Engineer: The target is a 2'-5' RNA ligase family protein from Hyphomicrobiales, and the binder is a 67-residue minibinder.
Target sequence: MSVRLYVVAFPDLAPADAQLLTGLRARFHPAQADRIGPHFTFAFALPAEADSVLSARVRDVAAMTAPIAFTLRKVTPIADPASGRAYITLVPHRGHLAMIELHRTLHEGPLAAYRDVSIRFEPHLTLGVFDTADESVARTADRIAVEMRDAGAGDGIAGRLTALAIVAETPTAITERLRVPLTPVG
Starting binder sequence: MEVIKARLTHNGKTYEVEYFPKEGYLRVRELSDPDSEWYSIPSYLKDLTDEELAEFFEEAIEVHEAR

In silico complex, binder last:
């Protein structure tokens, strides 16, 4: 059975904002929304053999990383030419640099071999997936931006990352295997 | 090519921050430390307001200090 490991962070959000994001994901990414809540991804698709080294690295990084305050403001459509799919994401403005640094630190040392240097890491929270990258995706992103403003999120959604998690993905399930709190500064 | 520069004081120390939006990175150094070297952080954010840019530069210093 093929298992893939990811490092994610589930954000701490105000209840109304969490409900808004959960509702959007249920509408525009229902397959993923049934399996995992709103999240940021920091490491992608590691093989099961990496579990021990990944767990140790996540604990080390969490021990030296303070919680990350963020604001999600921009609804961004992104095309994926390789798959022909498109995505709608939220991109952090506040917290952007801290999340990039977290990704870089995570992939130093024992995990360096798993970093895909051909891909620029961009922190984001995925709201939706679409089978075809066309102009309807951009219109949908505009409508989502309006819905967020109407729900009171016009200045963005503020939140915090306070823990890292390792999740395991199989064809049928995504299960959390480890959760490690980030380390508050004294 | 545009570079956006700032010099900021944080916790009594002076920093220089340079942001290269087209090249997709920002760099930071502590001017008060003669051994300080530029520390570069990739970033592809666009269309920042002046207030967002100020927060962005302060975050860059905080990331540098957390190293």
Every structure and every effect discussed here is computed, by comparing a prediction model's interface scores, and none is measured.

Engineer: The first design combines L48A, E52V and A60L. In the parent sequence, the binder's L48, in a loop, packs against the target's H93. E52, on helix 1, forms a salt bridge with the target's R73 and a hydrogen bond to H93. A60, also on helix 1, only grazes the target's L97. Would these mutations leave the binder binding the target any differently?

Analyst: Yes, more weakly, by prediction. The parent sequence stays. The model doesn't settle on a trustworthy pose, so the new contacts can't be read. A likely contributor is E52V, since valine has no charge to pair with R73, but the three mutations aren't separated.

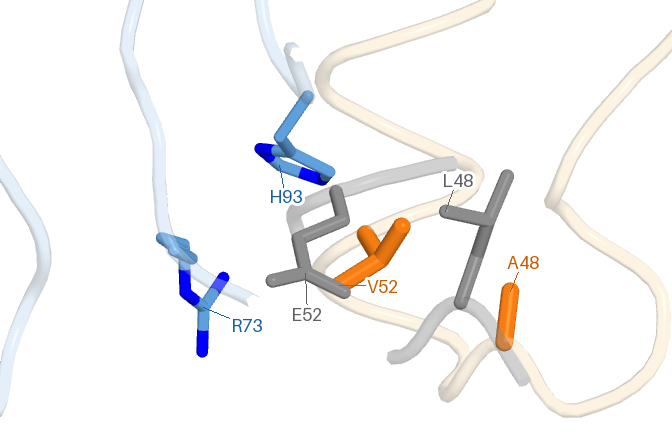
Close-up of the binder's L48A and E52V, with old side chains in gray, new ones in orange, and the target's R73 and H93 in blue. In every panel, a dashed line is a polar contact in that particular model; a bond that most other predictions lack is treated as absent in the text.

Engineer: Next, Y19F on strand 2 and H64F on helix 1. Neither old residue has a lasting contact with the target. Any binding benefit from the pair?

Analyst: Yes, a predicted benefit, and both mutations carry forward. The phenylalanines don't touch the target either. Elsewhere, the binder's E55 now packs against the target's R94, while E52 loses its hydrogen bond to H93. Those shifts don't clearly explain the gain, and nothing shows which mutation matters more.

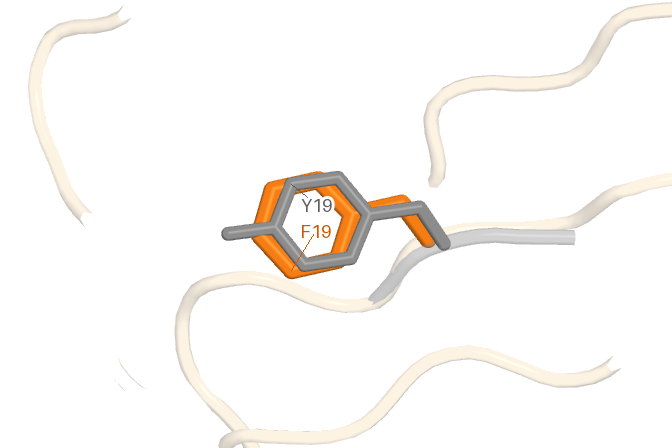
Close-up of the binder's Y19F, with no target residue near enough to be drawn.

Engineer: Now a single mutation, F56L, on helix 1. F56 packs against the target's L97. Determine whether binding rises.

Analyst: Yes, it rises, and the predicted gain is large. F56L joins the parent sequence. L56 still packs against L97, and the binder's Y44 gains a backbone hydrogen bond to the target's H96 and packing on I100. The smaller, non-aromatic side chain probably suits this spot against L97 better.

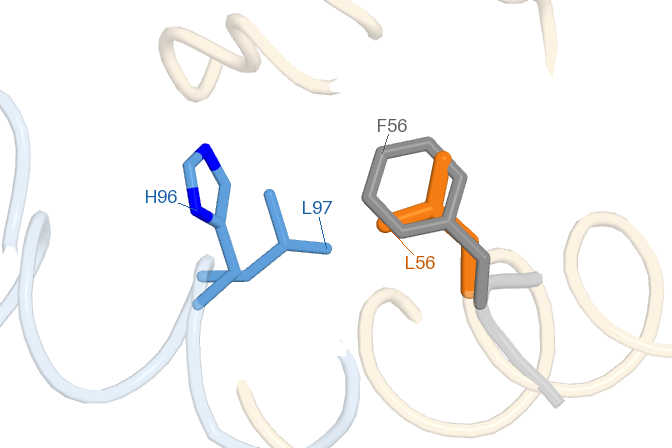
Close-up of the binder's F56L beside the target's H96 and L97.

Engineer: The next design has P42Y, L45V and E59G. P42, on strand 4, packs against the target's I100. L45, in a loop, packs against H93 and H96. E59, on helix 1, hydrogen-bonds to the target's backbone from G95 to A98 and packs on G95 and L97. If these were made, would binding suffer?

Analyst: Yes, binding would suffer badly, by prediction, so the parent sequence is unchanged. No reliable pose emerges to show new contacts. E59G probably hurts, because glycine has no side chain to make those hydrogen bonds, but the other two mutations may share the blame.

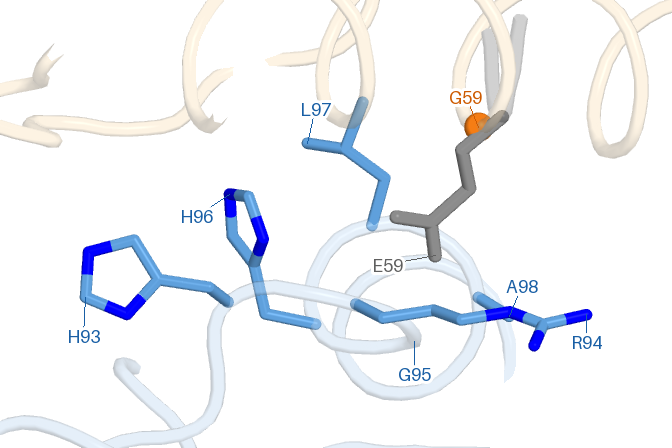
Close-up of the binder's E59G, with the target's H93, R94, G95, H96, L97 and A98.

Engineer: Then V3R, Y39F and E55D. V3, in a loop, has no lasting target contact. Y39, on strand 4, hydrogen-bonds to the target's E101 and R104 and packs on E101. E55, on helix 1, forms a salt bridge with R73 and packs on R94. Classify the effect on binding as increased, decreased or unchanged.

Analyst: Decreased, with a large predicted loss, and none of the three is kept. R3 touches nothing on the target, F39 only brushes E101, and D55 has no lasting contact. Phenylalanine lacks tyrosine's hydroxyl, and aspartate is shorter than glutamate, so both swaps plausibly cost something. Their shares can't be divided.

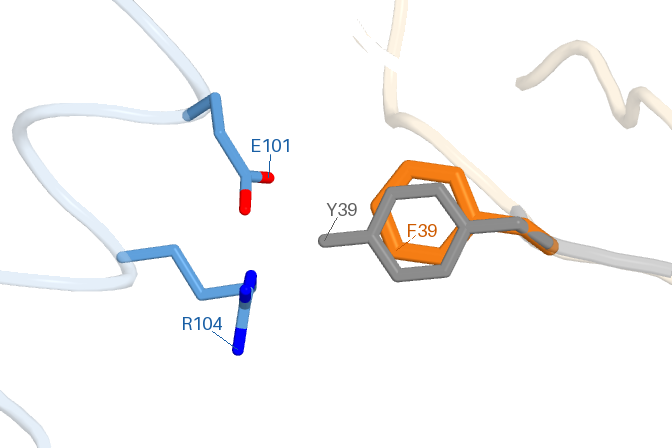
Close-up of the binder's Y39F, with the target's E101 and R104.

Engineer: The next pair is K46M, in a loop, and L56K, on helix 1. K46 has only marginal contact with the target's K74, and L56 packs against L97. Sort the pair into one of three bins: stronger binder, weaker binder or no change.

Analyst: Weaker binder, by a wide predicted margin, so L56 and K46 stay. K56 hardly meets L97, M46 has no lasting contact, and Y44 loses its backbone hydrogen bond to H96. A charged lysine is a poor match for a leucine, which likely accounts for some of the loss, though K46M isn't tested separately.

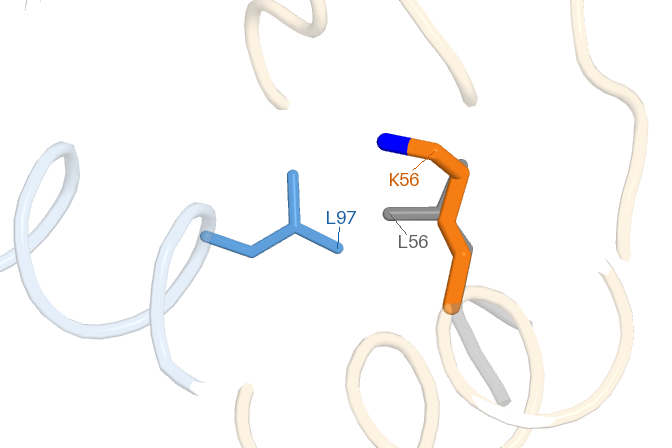
Close-up of the binder's L56K beside the target's L97.

Engineer: T49S is a single mutation in a loop, at a residue with no lasting target contact. Would it leave the binder binding any differently from the parent sequence?

Analyst: No, essentially no differently, by prediction, and T49 is retained. S49 has no lasting contact either. Serine is a small, polar stand-in for threonine, so a flat result is unsurprising at a position away from the target.

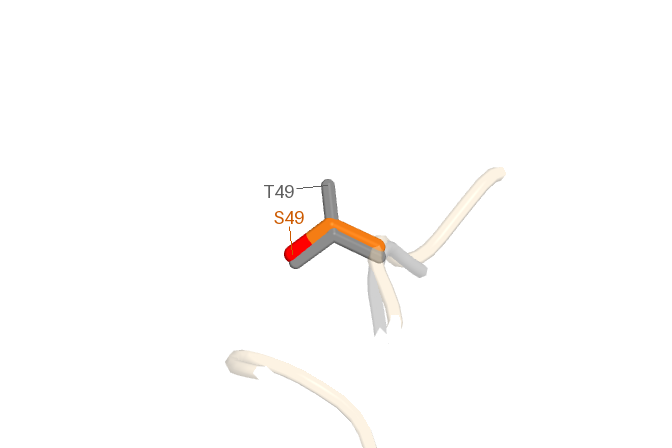
Close-up of the binder's T49S, with no target residue near enough to be drawn.

Engineer: Now V17I on strand 2, V28I on strand 3 and E37K in a loop. None of the old residues has a lasting contact with the target. Any binding benefit?

Analyst: Yes, a predicted benefit, and all three enter the parent sequence. The new residues don't reach the target either, and no interface contact changes. The contacts therefore don't explain the gain, and it can't be assigned to any one mutation.

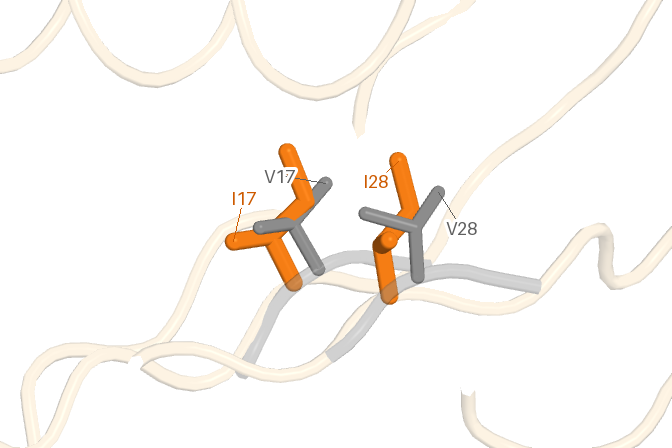
Close-up of the binder's V17I and V28I, with no target residue near enough to be drawn.

Engineer: The next design pairs E52D with V63Y, both on helix 1. E52 forms the salt bridge with the target's R73, and V63 packs on L97, A98 and E101. Determine whether binding rises.

Analyst: No, it falls, and the predicted drop is large. The parent sequence stands. D52 keeps the salt bridge. Y63 hydrogen-bonds to E101 and packs on it, but leaves L97 and A98, while Y39 loses its contacts with E101 and R104. The bulkier tyrosine may be displacing Y39. Other new contacts, Y44 on F121 and D47 with K74, don't make up for it.

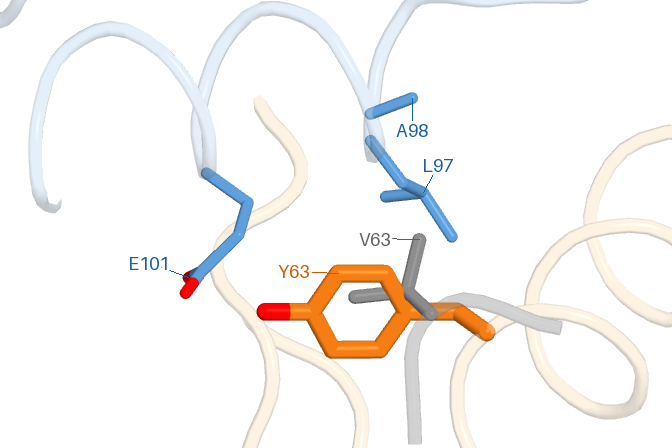
Close-up of the binder's V63Y, with the target's L97, A98 and E101.

Engineer: Two neighboring loop mutations next, Y44L and L45A. Y44 makes a backbone hydrogen bond to the target's H96 and packs on H96, I100, R120 and E122. L45 packs on H93 and H96. If both were made, would binding suffer?

Analyst: Yes, it would suffer greatly, by prediction, and neither is kept. L44 retains only R120 and E122, A45 just grazes H96, and L26 comes off L97. New hydrogen bonds appear from G24's backbone to R120, S43 to H96 and E55 to H93, yet the score still drops. Two smaller side chains probably cover less of the target, but the pair isn't split.

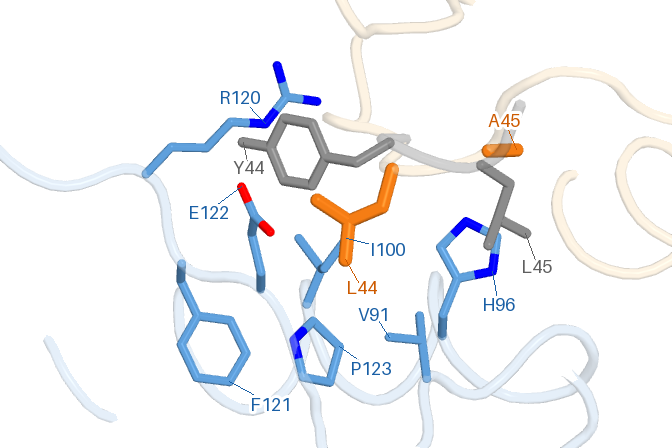
Close-up of the binder's Y44L and L45A, with the target's V91, H96, I100, R120, F121, E122 and P123.

Engineer: Then I41K, P42E and Y44F. On strand 4, I41 packs on the target's L97 and P42 on I100. Y44 has the contacts just described. Classify the effect on binding.

Analyst: Decreased, again by a large predicted margin, so the parent sequence remains. K41 forms a salt bridge with E101 but sits close to R104, which has the same charge. E42 still packs on I100, and F44 keeps the backbone hydrogen bond to H96. Y39 loses its contacts with E101 and R104, while D47 gains a salt bridge with K74. The lysine's charge near R104 is a plausible cost, but three mutations are mixed here.

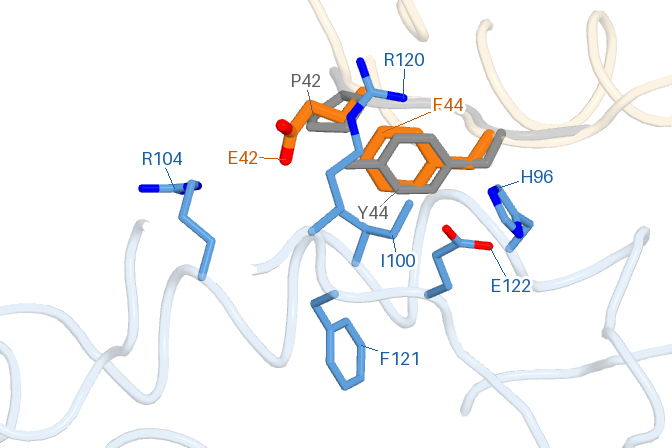
Close-up of the binder's P42E and Y44F, with the target's H96, I100, R104, R120, F121 and E122.

Engineer: The next design has L26I, Y44Q and L48A. L26, on strand 3, packs on the target's L97. Y44 is as before, and L48 has only slight contact with H93. Stronger binder, weaker binder or no change?

Analyst: Weaker binder, and much weaker by prediction. All three are dropped. I26 still packs on L97, and A48 has no lasting contact. Q44 hydrogen-bonds to the backbone of the target's P92 and P123 and packs on H96 and P123, but loses I100, R120 and E122. L45 also leaves H96, despite new hydrogen bonds from G24 and S43. Losing the aromatic ring at 44 may matter most, though that isn't isolated.

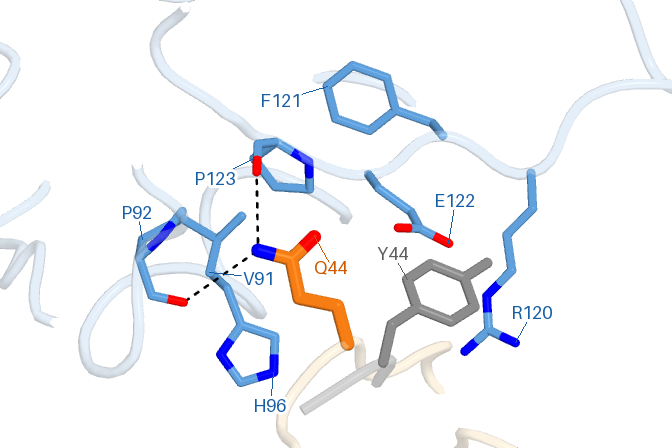
Close-up of the binder's Y44Q, with the target's V91, P92, H96, R120, F121, E122 and P123.

Engineer: Now S40Q, Y44E and L45H. S40, on strand 4, hydrogen-bonds to the target's R104 through its backbone. Y44 and L45 have the contacts already given. Would binding differ from the parent sequence?

Analyst: Yes, it would be far weaker, by prediction, and nothing carries forward. The predicted pose is too uncertain to show new contacts. Y44E swaps an aromatic ring for a negative charge near the target's E122, a likely penalty, but the three changes can't be told apart.

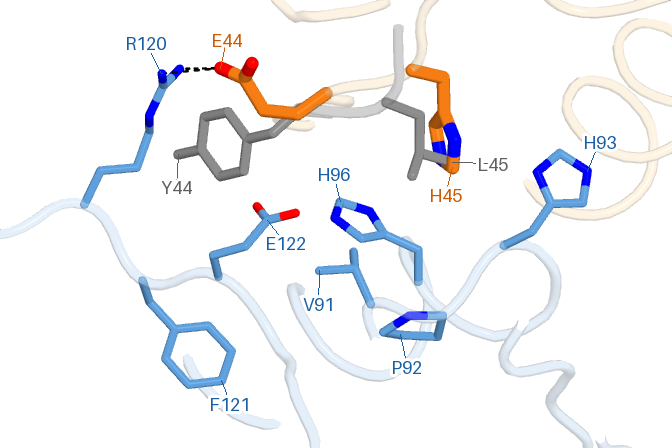
Close-up of the binder's Y44E and L45H, with the target's V91, P92, H93, H96, R120, F121 and E122.

Engineer: I41Q comes alone, on strand 4, where I41 packs on L97. Any binding benefit?

Analyst: None. It's a predicted liability, so I41 stays. Q41 still packs on L97, but Y39 no longer packs on E101. Because this is a single mutation, the loss belongs to it. A polar amide is probably a poorer partner for leucine than isoleucine is.

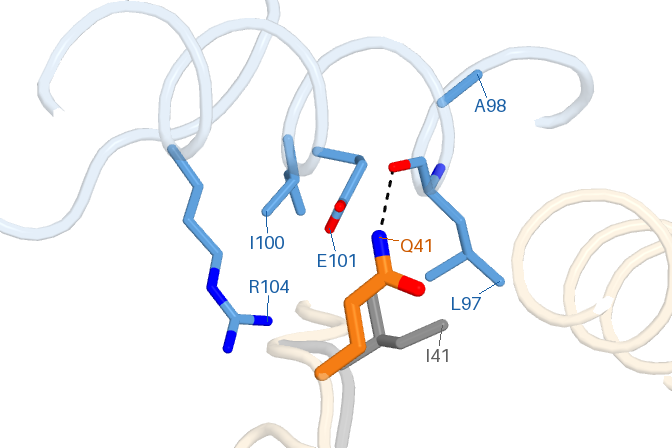
Close-up of the binder's I41Q, with the target's L97, A98, I100, E101 and R104.

Engineer: Next, L45F and L48K in the loop, with L56Y on helix 1. L45 packs on H93 and H96, L48 barely meets H93, and L56 packs on L97. Determine whether binding rises.

Analyst: No, it falls a long way, by prediction, and the parent sequence holds. There is no dependable pose to read. L56Y puts an aromatic ring back where replacing one with leucine helped, so it is a reasonable suspect, but not a proven one.

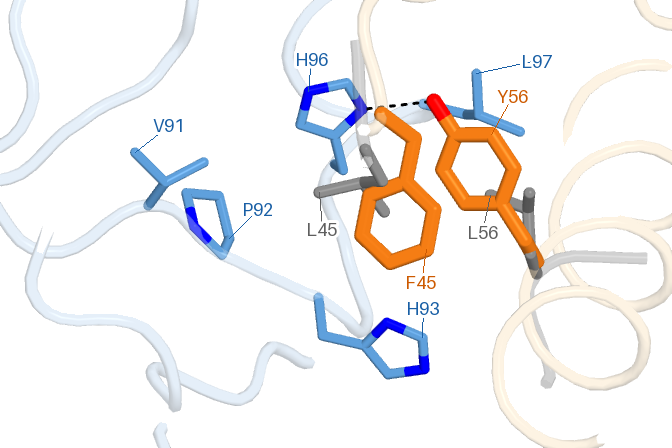
Close-up of the binder's L45F and L56Y, with the target's V91, P92, H93, H96 and L97.

Engineer: E52D returns, this time alone. E52 forms a salt bridge with R73. If it were made, would binding suffer?

Analyst: No, it would hold steady, by prediction, and E52 is kept. D52 preserves the salt bridge, and D47 gains one with K74. Both acids carry the negative charge that R73 can pair with. This also suggests that V63Y was behind most of the loss when the two came together.

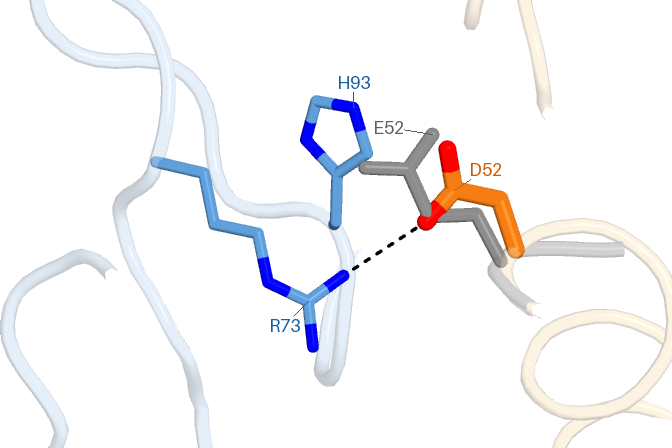
Close-up of the binder's E52D, with the target's R73 and H93.

Engineer: Then L45V and E55A. L45 packs on H93 and H96. E55 pairs with R73 and packs on R94. Classify the effect.

Analyst: Decreased, and strongly so in the prediction. Neither is adopted. V45 keeps both of L45's contacts, whereas A55 has none that last. D47 gains a salt bridge with K74. Losing E55's negative charge beside two arginines is the likelier cause, though L45V isn't tested alone.

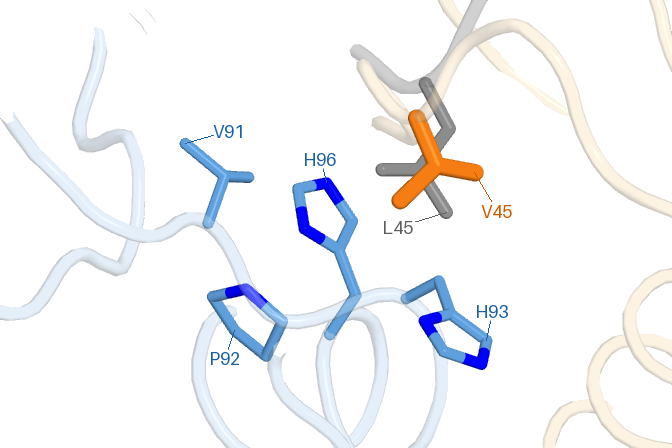
Close-up of the binder's L45V, with the target's V91, P92, H93 and H96.

Engineer: Y39D, L48M and V63L come together. Y39 hydrogen-bonds to E101 and R104 and packs on E101, L48 grazes H93, and V63 packs on L97, A98 and E101. Which bin?

Analyst: Weaker binder, by a large predicted margin, so the parent sequence stays. D39 has no lasting contact, M48 still only grazes H93, and L63 keeps L97 and A98 but not E101. E59 loses its hydrogen bond to H96's backbone. Y44 on F121 and a salt bridge from R67 to E101 are new. Aspartate shares E101's negative charge, so Y39D probably hurts, but the design doesn't isolate it.

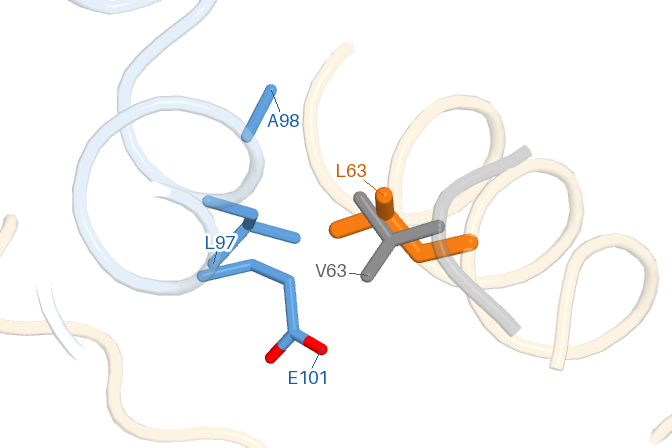
Close-up of the binder's V63L, with the target's L97, A98 and E101.

Engineer: Which sequence is the overall best?

Analyst: The parent sequence as it now stands, with V17I, Y19F, V28I, E37K, F56L and H64F. It is predicted to bind far better than the starting design.
Best binder sequence: MEVIKARLTHNGKTYEIEFFPKEGYLRIRELSDPDSKWYSIPSYLKDLTDEELAELFEEAIEVFEAR

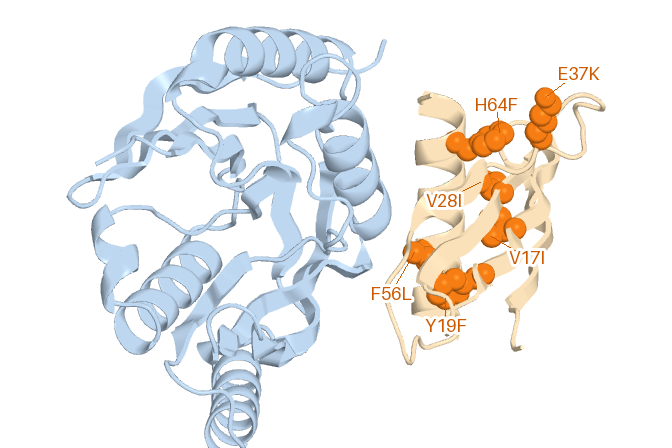
The whole final complex, with the target in pale blue, the binder in pale orange, and the side chains that differ from the start as orange spheres.

Engineer: What does this target want from a binder?

Analyst: The predictions favor a greasy patch around the target's L97, built from the binder's L26, I41, L56 and V63. Position 56 prefers leucine to phenylalanine, and position 41 prefers isoleucine to glutamine. Lysine at either position appears only in designs that lose heavily. V63 looks best left small, given the tyrosine result.

Beside that patch, the predictions favor negative charge facing R73 and R94. Either acid works at 52. At 55, glutamate is the safer choice, since aspartate and alanine both appear in much weaker designs, though never alone. E59 seems worth keeping for its hydrogen bonds to the target's backbone.

Y39 suits E101 and R104, and Y44 suits the surface around H96, I100, R120 and E122. Every replacement tried at either position comes in a losing combination, so keeping both tyrosines is prudent rather than proven. The same caution covers P42 and L45, which pack on I100 and on H93 and H96.

Avoid polar or charged side chains against L97, and avoid judging a mutation by new contacts alone, because several losing designs gain hydrogen bonds or salt bridges. Finally, positions that never touch the target can still matter: two of the predicted gains come from such mutations, for reasons the contacts don't show.